# A nanobody against a YCII-related protein, replacement by replacement

The starting design is a 124-residue nanobody modeled against a YCII-related domain-containing protein from Bacteroidota. Its CDR3 loop lies along a target strand, while CDR2 sits beside a helix. Read every effect on binding here as a prediction drawn from computed structures, with nothing measured.

Target sequence: MHFILTYNTVDRFNDRKMRFRKEHLELVREYYDTGILIMGGALLEPNDVAVLIFKCESPREVEQFITSDPYYKNGLINSFDIRPWSVAIGGKSAPN

Starting nanobody: QVQLQESGGGLVQAGGSLRLSCAASGRTFEIYQMGWFRQAPGKEREFVAAISTFDDTTYDADSVKGRFAISRDNAKNTVYLQMNSLKPEDTAVYYCAARSYLSNNWSPGKFDYWGQGTQVTVSS

The two are predicted to dock like this:
Amino acid sequence: MHFILTYNTVDRFNDRKMRFRKEHLELVREYYDTGILIMGGALLEPNDVAVLIFKCESPREVEQFITSDPYYKNGLINSFDIRPWSVAIGGKSAPN
Amino acid sequence: QVQLQESGGGLVQAGGSLRLSCAASGRTFEIYQMGWFRQAPGKEREFVAAISTFDDTTYDADSVKGRFAISRDNAKNTVYLQMNSLKPEDTAVYYCAARSYLSNNWSPGKFDYWGQGTQVTVSS
Repeated sequence: MHFILTYNTVDRFNDRKMRFRKEHLELVREYYDTGILIMGGALLEPNDVAVLIFKCESPREVEQFITSDPYYKNGLINSFDIRPWSVAIGGKSAPN
Repeated sequence: QVQLQESGGGLVQAGGSLRLSCAASGRTFEIYQMGWFRQAPGKEREFVAAISTFDDTTYDADSVKGRFAISRDNAKNTVYLQMNSLKPEDTAVYYCAARSYLSNNWSPGKFDYWGQGTQVTVSS
């Protein structure tokens, strides 16, 4: 099962995230290494949305990621959506 | 399609309590989040509380925090709103709502399924 997590980020997110970036990347690596987080990034024009792709059995694992995420915990995320996603093509882990 | 049916509304004195129920029927296996909204006369529909499907994570509007509690019985496909310490300002039609994804955006336009509403009236 796949889910798309969308974060709508706060104004000046790139500046404001700096103090939390290390802890955020540690969480991301943890989920990536277990195969739950497949891919993540941010939209660029404008740069106000982050998208993360999860492979897991339920959206509970995505919700647990969010509640553990220092970006969310520190008020840098205005809102989120967790959408179930039917994959037609792709879905492999990042290259070794 | 999901159908939602509220019950439990009525007239209560200030300081009193009510428990609302929302029974869901139809295709409920794809519903990840259910919640309660309310609409007072002349006002827009506003968020009250929501609950996620899995770990019973709850969200409350600031105006009801500590007074209202949302809960869920998955075996009965039913969501409850326990309303305590009721105030005249809580007078409204209360609506059950649902959506087939999780979010913390409480805009009514982000919910796809709605009940008919149940009136709650709190007398002073």

Numbering is sequential along each chain and follows no antibody scheme. In CDR3, L102 and N104 form backbone hydrogen bonds with target I82 and F80, respectively. Between them, binder S103 hydrogen-bonds to target D81 and the F80 backbone, while binder Y101 rests against target D81 and R83.

From CDR1, Y32 covers target F3, P59 and P84. In CDR2, F54 meets target P59 and R60, and D55 lies near target E63. Each round modifies the reference, meaning the best design so far, and is judged against it.

## Round 1: Y101→R

Y101→R is expected to reduce affinity greatly, so the starting design remains the reference. The tyrosine lies against target D81 and R83, whereas the arginine variant cannot be placed reliably. Although arginine could complement D81, losing the ring and bringing a positive charge toward R83 may cost more.

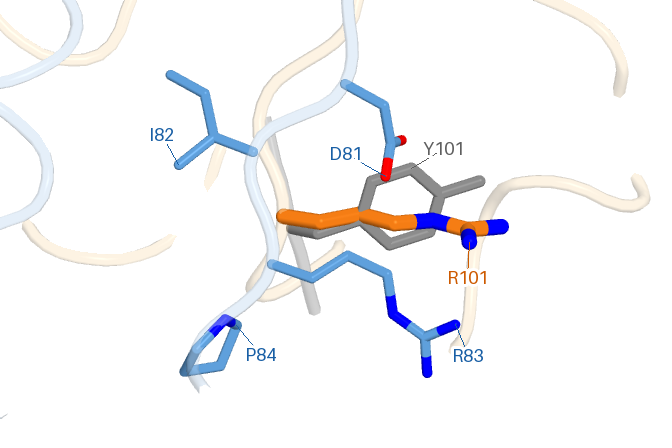
Y101→R, with the old side chain in gray, the new one in orange and target D81, I82, R83 and P84 in blue. The close-ups each come from a single predicted structure, whose polar contacts are dashed; the text follows the consensus of the predictions, so the two can differ.

## Round 2: D55→S

With D55→S, the nanobody is expected to be a much stronger binder, and it becomes the reference. Aspartate holds a negative charge near target E63, which is also negative. Serine is neutral and hydrogen-bonds to that glutamate, so one small change probably turns a repulsion into an attraction.

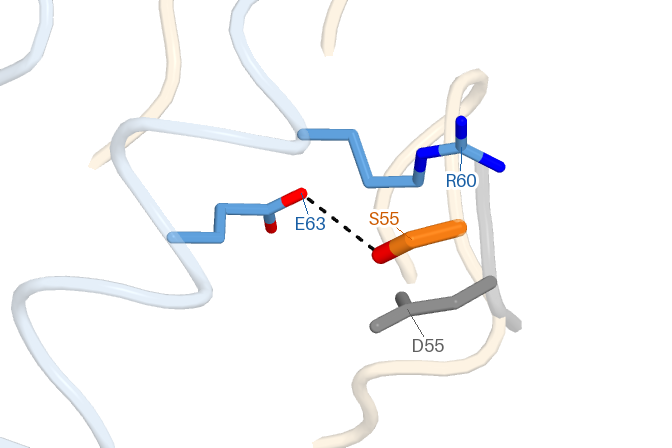
D55→S beside target R60 and E63.

## Round 3: S103→P

S103→P is expected to reduce affinity sharply and is dropped. Serine bonds to target D81 and the F80 backbone; with proline, no dependable binding arrangement emerges. Proline has neither a hydroxyl nor a backbone NH, and its ring restricts the backbone, any of which could upset pairing with the strand.

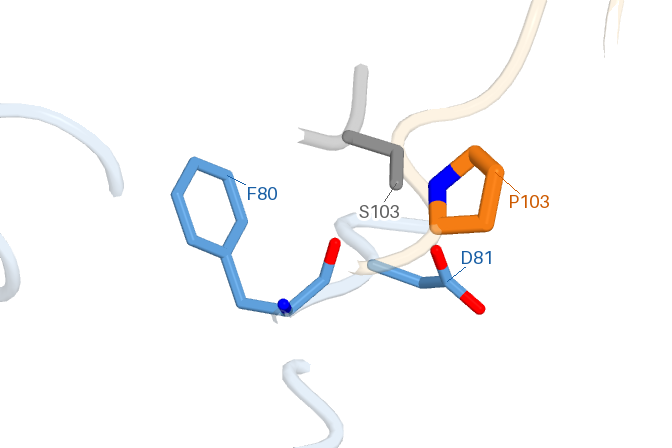
S103→P laid onto the earlier design's pose, with target F80 and D81.

## Round 4: Y101→F and K110→R

Together, Y101→F and K110→R are expected to enhance affinity, and both carry forward. Binder Y101 contacts only target R83 in the reference, while phenylalanine reaches D81 as well. Binder K110 has no consistent partner, but arginine forms a salt bridge with target D81. Either the packing or the charge pair could help, and this round cannot separate them.

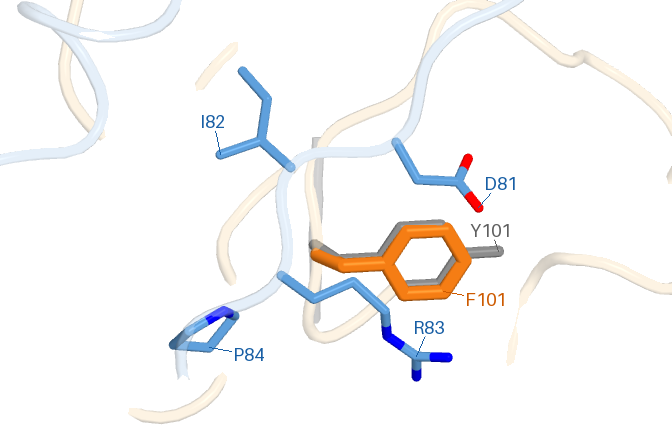
Y101→F with target D81, I82, R83 and P84.

## Round 5: N105→W

The N105→W variant is expected to be a weaker binder and is set aside. Both side chains only graze target S79, so the large ring adds little locally. Elsewhere, binder F54 gains contact with target R60 and E63, while binder Y32 loses target F3. The added bulk in CDR3 may shift how the nanobody sits.

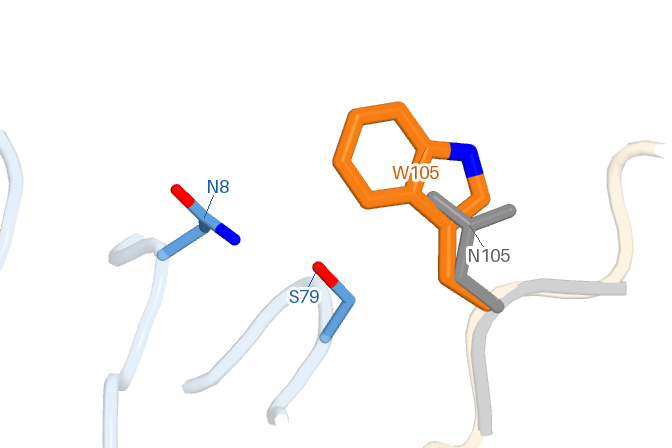
N105→W near target N8 and S79.

## Round 6: L102→I

L102→I is expected to enhance affinity and joins the reference. Both residues nestle against target P59, E63 and I82 and make the backbone hydrogen bond to I82, so the contacts do not explain the gain. Isoleucine branches closer to the backbone and favors extended conformations, which may suit a segment paired with a strand.

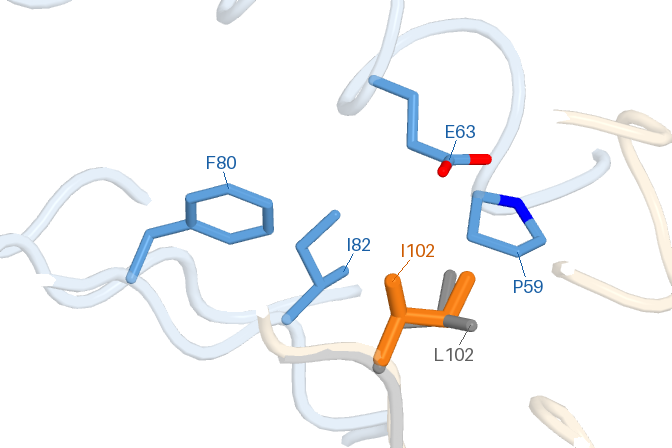
L102→I among target P59, E63, F80 and I82.

## Round 7: S100→K

S100→K is expected to leave affinity about unchanged, and serine stays. Either residue makes only glancing contact with target P84, suggesting that this CDR3 side chain contributes little. A new contact between binder T57 and target E63 brings no evident benefit.

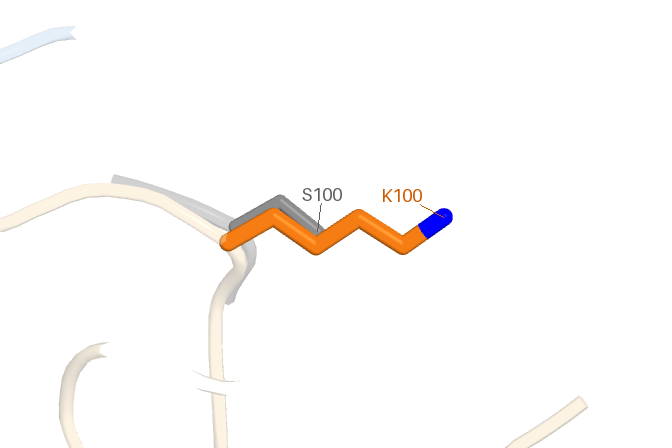
S100→K, with no target residue close enough to draw.

## Round 8: W106→F

The design carrying W106→F is expected to be a stronger binder and becomes the reference. Neither ring touches the target consistently, so direct contacts offer no explanation. The smaller ring might help CDR3 settle into its binding shape, but that is conjecture.

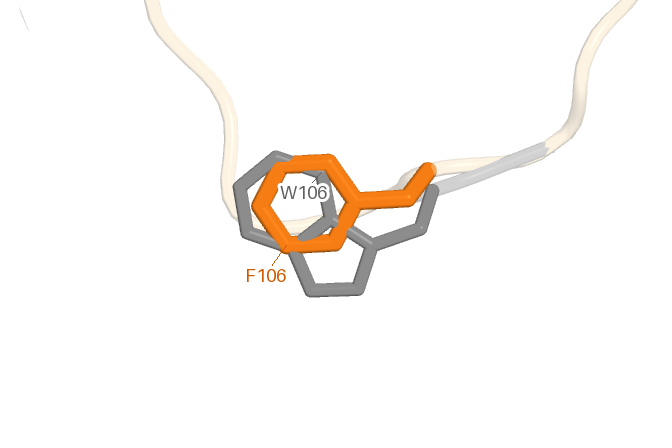
W106→F, with no target residue near enough to appear.

## Round 9: S55→R and Y59→K

Combining S55→R with Y59→K is expected to reduce affinity greatly, and neither is kept. Binder S55 touches target R60 and bonds to E63, while binder Y59 brushes target E63 and F80. Neither new side chain finds a lasting partner. Binder F54 gains contact with target R60, but binder Y32 leaves its patch of F3, P59 and P84. Adding positive charge near a glutamate does not guarantee a salt bridge.

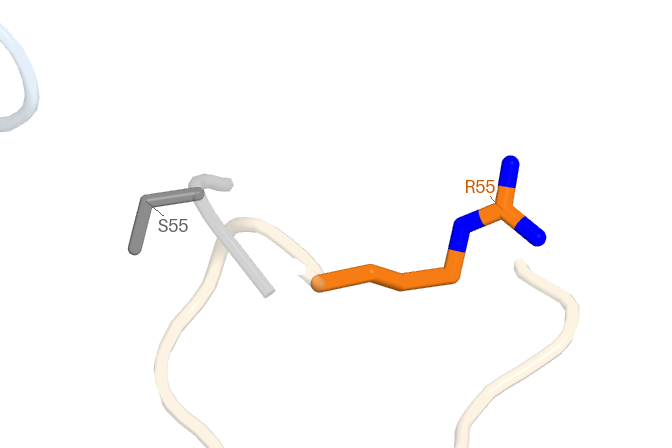
S55→R, with the old binder laid onto the new pose and no target residue close enough to draw.

## Round 10: Y59→N

Affinity is expected to stay about the same with Y59→N, which is not adopted. The tyrosine's faint contacts with target E63 and F80 disappear. That they can go at little cost suggests this CDR2 position is peripheral.

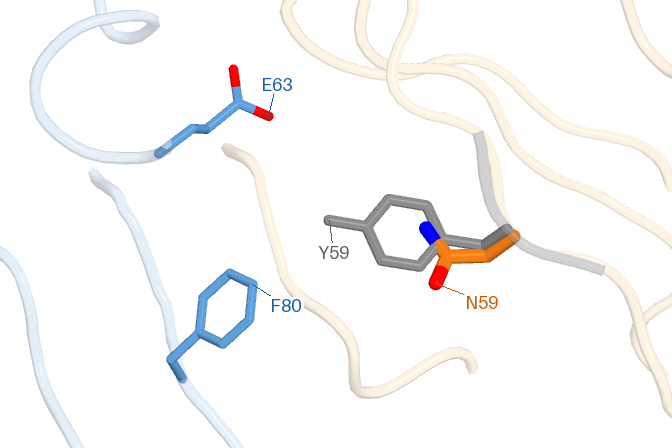
Y59→N with target E63 and F80.

## Round 11: S103→N

S103→N is expected to give a far weaker binder, so serine remains. In place of the hydrogen-bonded arrangement at target F80 and D81, there is no trustworthy model of the complex. Asparagine can form hydrogen bonds too, but its larger amide probably cannot reproduce serine's geometry.

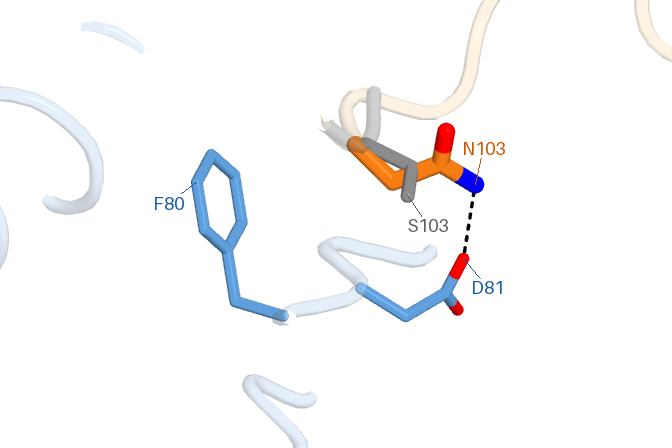
S103→N beside target F80 and D81.

## Round 12: S103→D

S103→D is expected to reduce affinity severely and is rejected. This variant also lacks a reliable placement. Aspartate replaces a hydrogen-bond donor with a negative charge, a likely mismatch for both target D81 and the backbone carbonyl of F80.

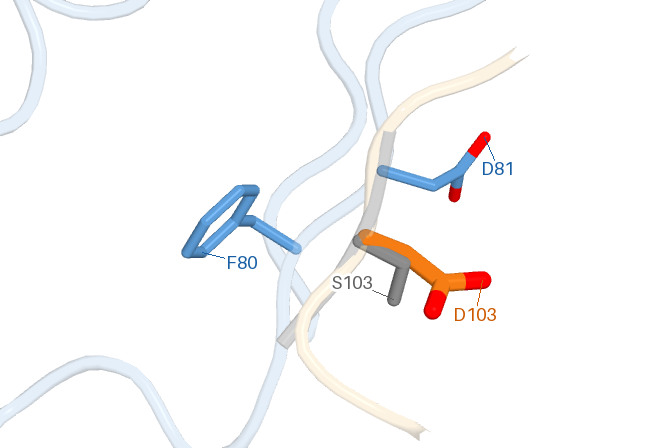
S103→D beside target F80 and D81.

## Round 13: Y59→M

With Y59→M, the design is expected to bind about as well as the reference, which stands. Methionine settles against target F80, where tyrosine only skims F80 and E63. A closer contact at this position apparently adds little.

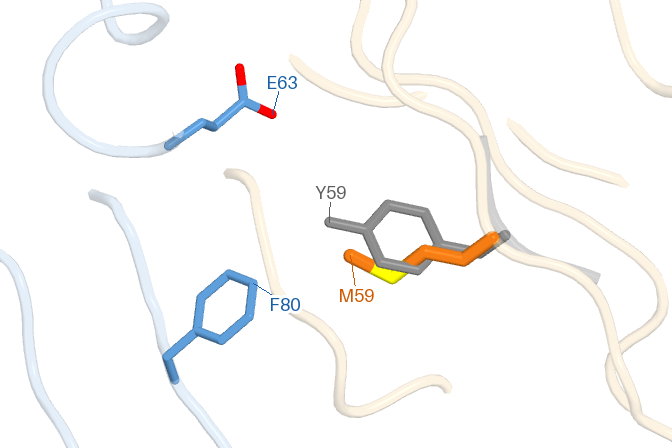
Y59→M with target E63 and F80.

## Round 14: T57→S

T57→S is expected to have little effect on affinity, and threonine is retained. Both residues make marginal contact with target E63. The methyl group that distinguishes them seems dispensable at this CDR2 position.

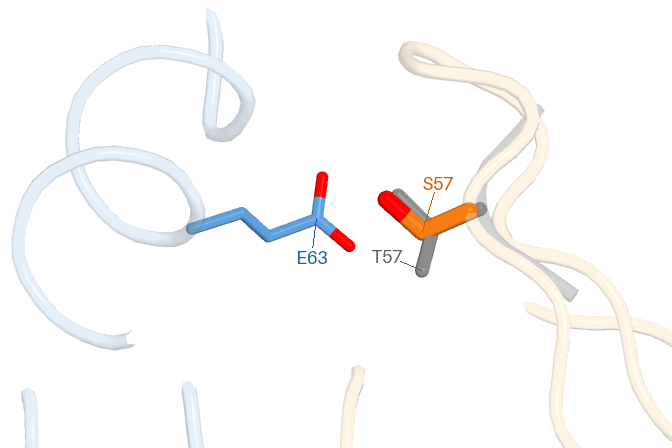
T57→S near target E63.

## Round 15: T57→I

The T57→I variant is expected to be a much weaker binder and is discarded. Isoleucine presses against target E63, which threonine hardly reaches, and binder Y32 loses target F3, P59 and P84. A larger, nonpolar side chain beside the charged helix residue may tilt the nanobody, trading valuable CDR1 packing for a poorly matched contact.

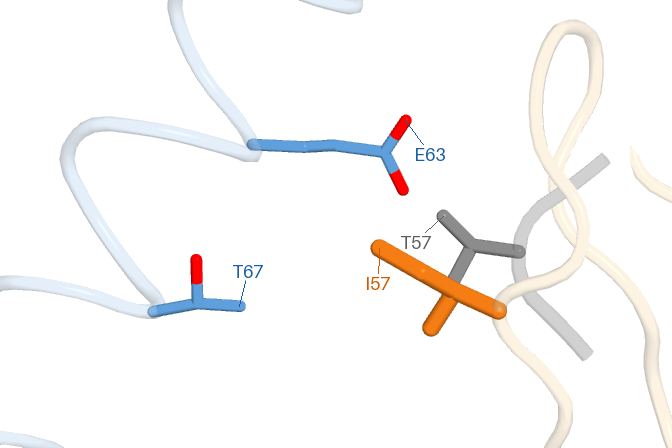
T57→I with target E63 and T67.

## Round 16: T57→I and F101→Y

Pairing T57→I with F101→Y is expected to reduce affinity greatly, leaving the reference unchanged. Binder position 57 trades its slight contact with target E63 for packing against T67, and tyrosine at 101 keeps target R83 but loses D81. Binder F54 and I102 gain target R60 and F80, respectively, yet binder Y32 again loses its patch. Since T57→I is very costly alone, the tyrosine's share is unclear.

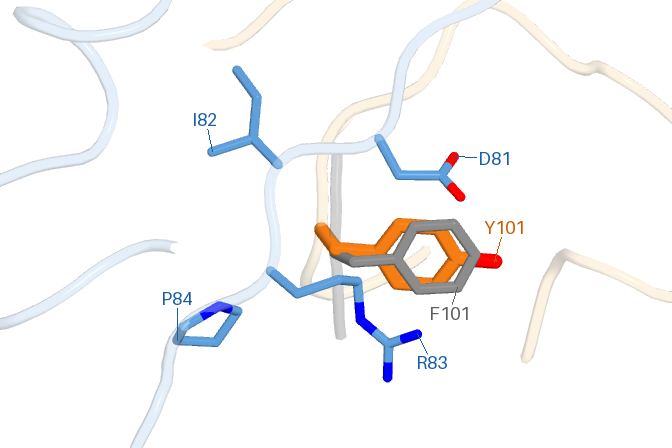
F101→Y with target D81, I82, R83 and P84.

## Round 17: S100→K and S103→G

S100→K with S103→G is expected to make a far weaker binder, and both are dropped. Binder position 100 still just grazes target P84. Glycine loses serine's hydrogen bonds and scarcely meets target F80 and D81. Because S100→K alone is roughly neutral in round 7, glycine is the likelier cause, through its missing hydroxyl or greater flexibility.

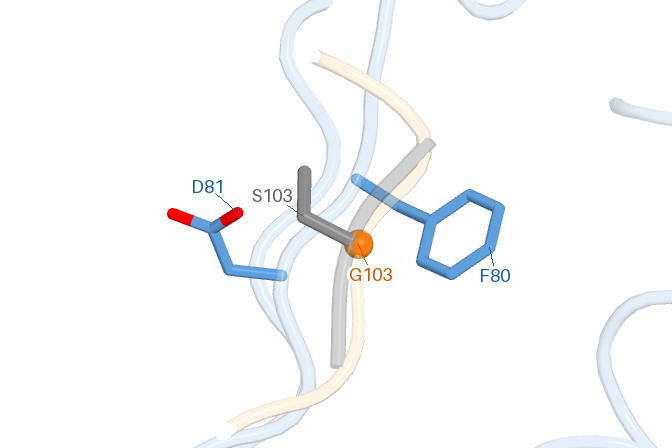
S103→G beside target F80 and D81.

## Round 18: I102→R

I102→R is expected to reduce affinity steeply, so isoleucine stays. Arginine preserves the packing and backbone bond with target I82 and adds a salt bridge to E63. However, it gives up target P59, and binder Y32 comes away from its patch. The charge pair apparently cannot repay the lost nonpolar packing.

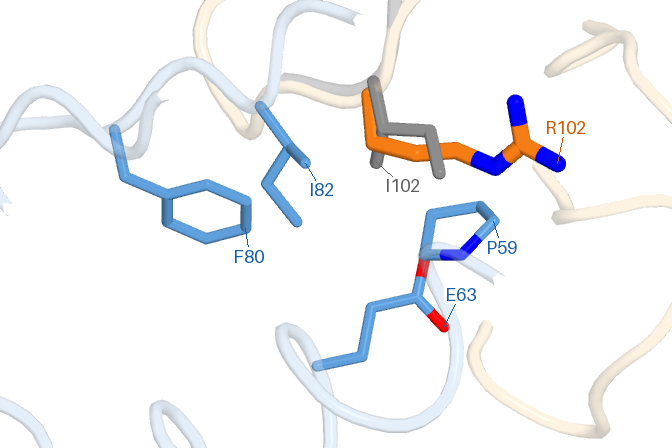
I102→R among target P59, E63, F80 and I82.

## Round 19: S52→R and S103→T

With S52→R and S103→T, the nanobody is expected to be a much weaker binder, and neither carries forward. Arginine exchanges the hydrogen bond from binder S52 to target E63 for packing and a salt bridge, while threonine keeps serine's interactions with target F80 and D81.

Binder F54 gains target R60 and E63, but binder S55 loses its bond to E63 and binder F101 loses target D81. Crowding by either arginine or threonine's methyl could be responsible; neither replacement is tested alone.

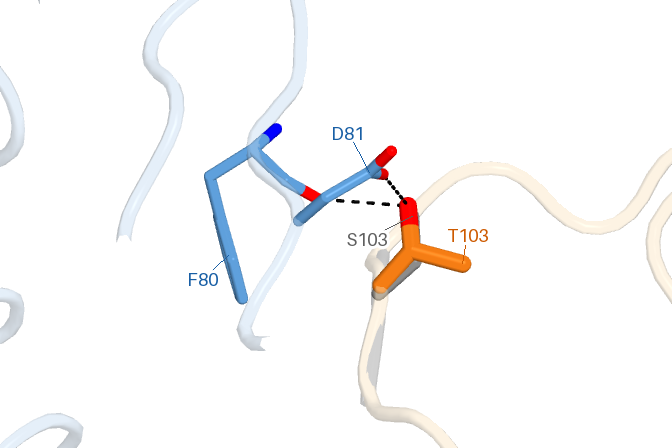
S103→T beside target F80 and D81.

## The final design

The best design overall is the reference established in round 8, carrying D55→S, Y101→F, L102→I, W106→F and K110→R. It is expected to be a much stronger binder than the starting nanobody, and its interface is modeled with confidence.

Final nanobody: QVQLQESGGGLVQAGGSLRLSCAASGRTFEIYQMGWFRQAPGKEREFVAAISTFSDTTYDADSVKGRFAISRDNAKNTVYLQMNSLKPEDTAVYYCAARSFISNNFSPGRFDYWGQGTQVTVSS

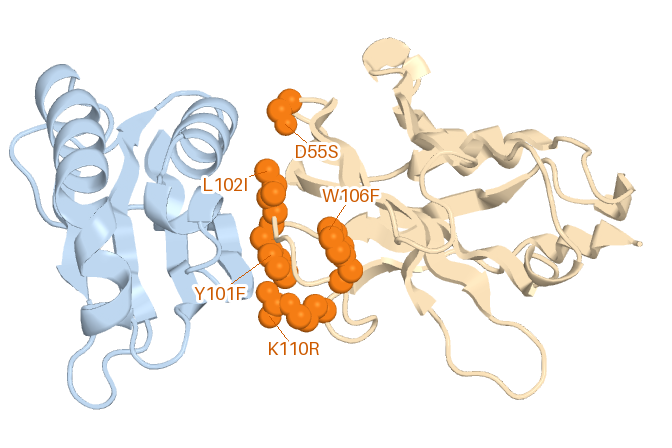
The final complex, with the target in pale blue, the binder in pale orange and side chains that differ from the start as orange spheres.

## What this target wants from a binder

Along the target strand from S79 to R83, the predictions favor a closely fitted CDR3. That means an aromatic ring at binder position 101, isoleucine at 102 against target P59 and I82, and serine at 103, with N104 also bonding to the target F80 backbone. Every variant that replaces S103 is expected to bind far more weakly. Binder F101 and R110 are favored as a pair, although R110 lies near target R83 as well as its partner D81. Phenylalanine is preferred to tryptophan at binder 106, for reasons the contacts do not reveal.

At the helix, the predictions favor small, neutral hydrogen-bond donors around target E63, as binder S52 and S55 provide. Binder position 57 accepts threonine or serine, while 59 and 100 tolerate the single replacements tried.

The models argue against negative charge at binder 55 or 103, arginine at 101 or 102, isoleucine at 57 and tryptophan at 105. They also favor keeping binder Y32 seated on target F3, P59 and P84: every variant that loses this packing is expected to be a weaker binder, whatever contacts it gains elsewhere.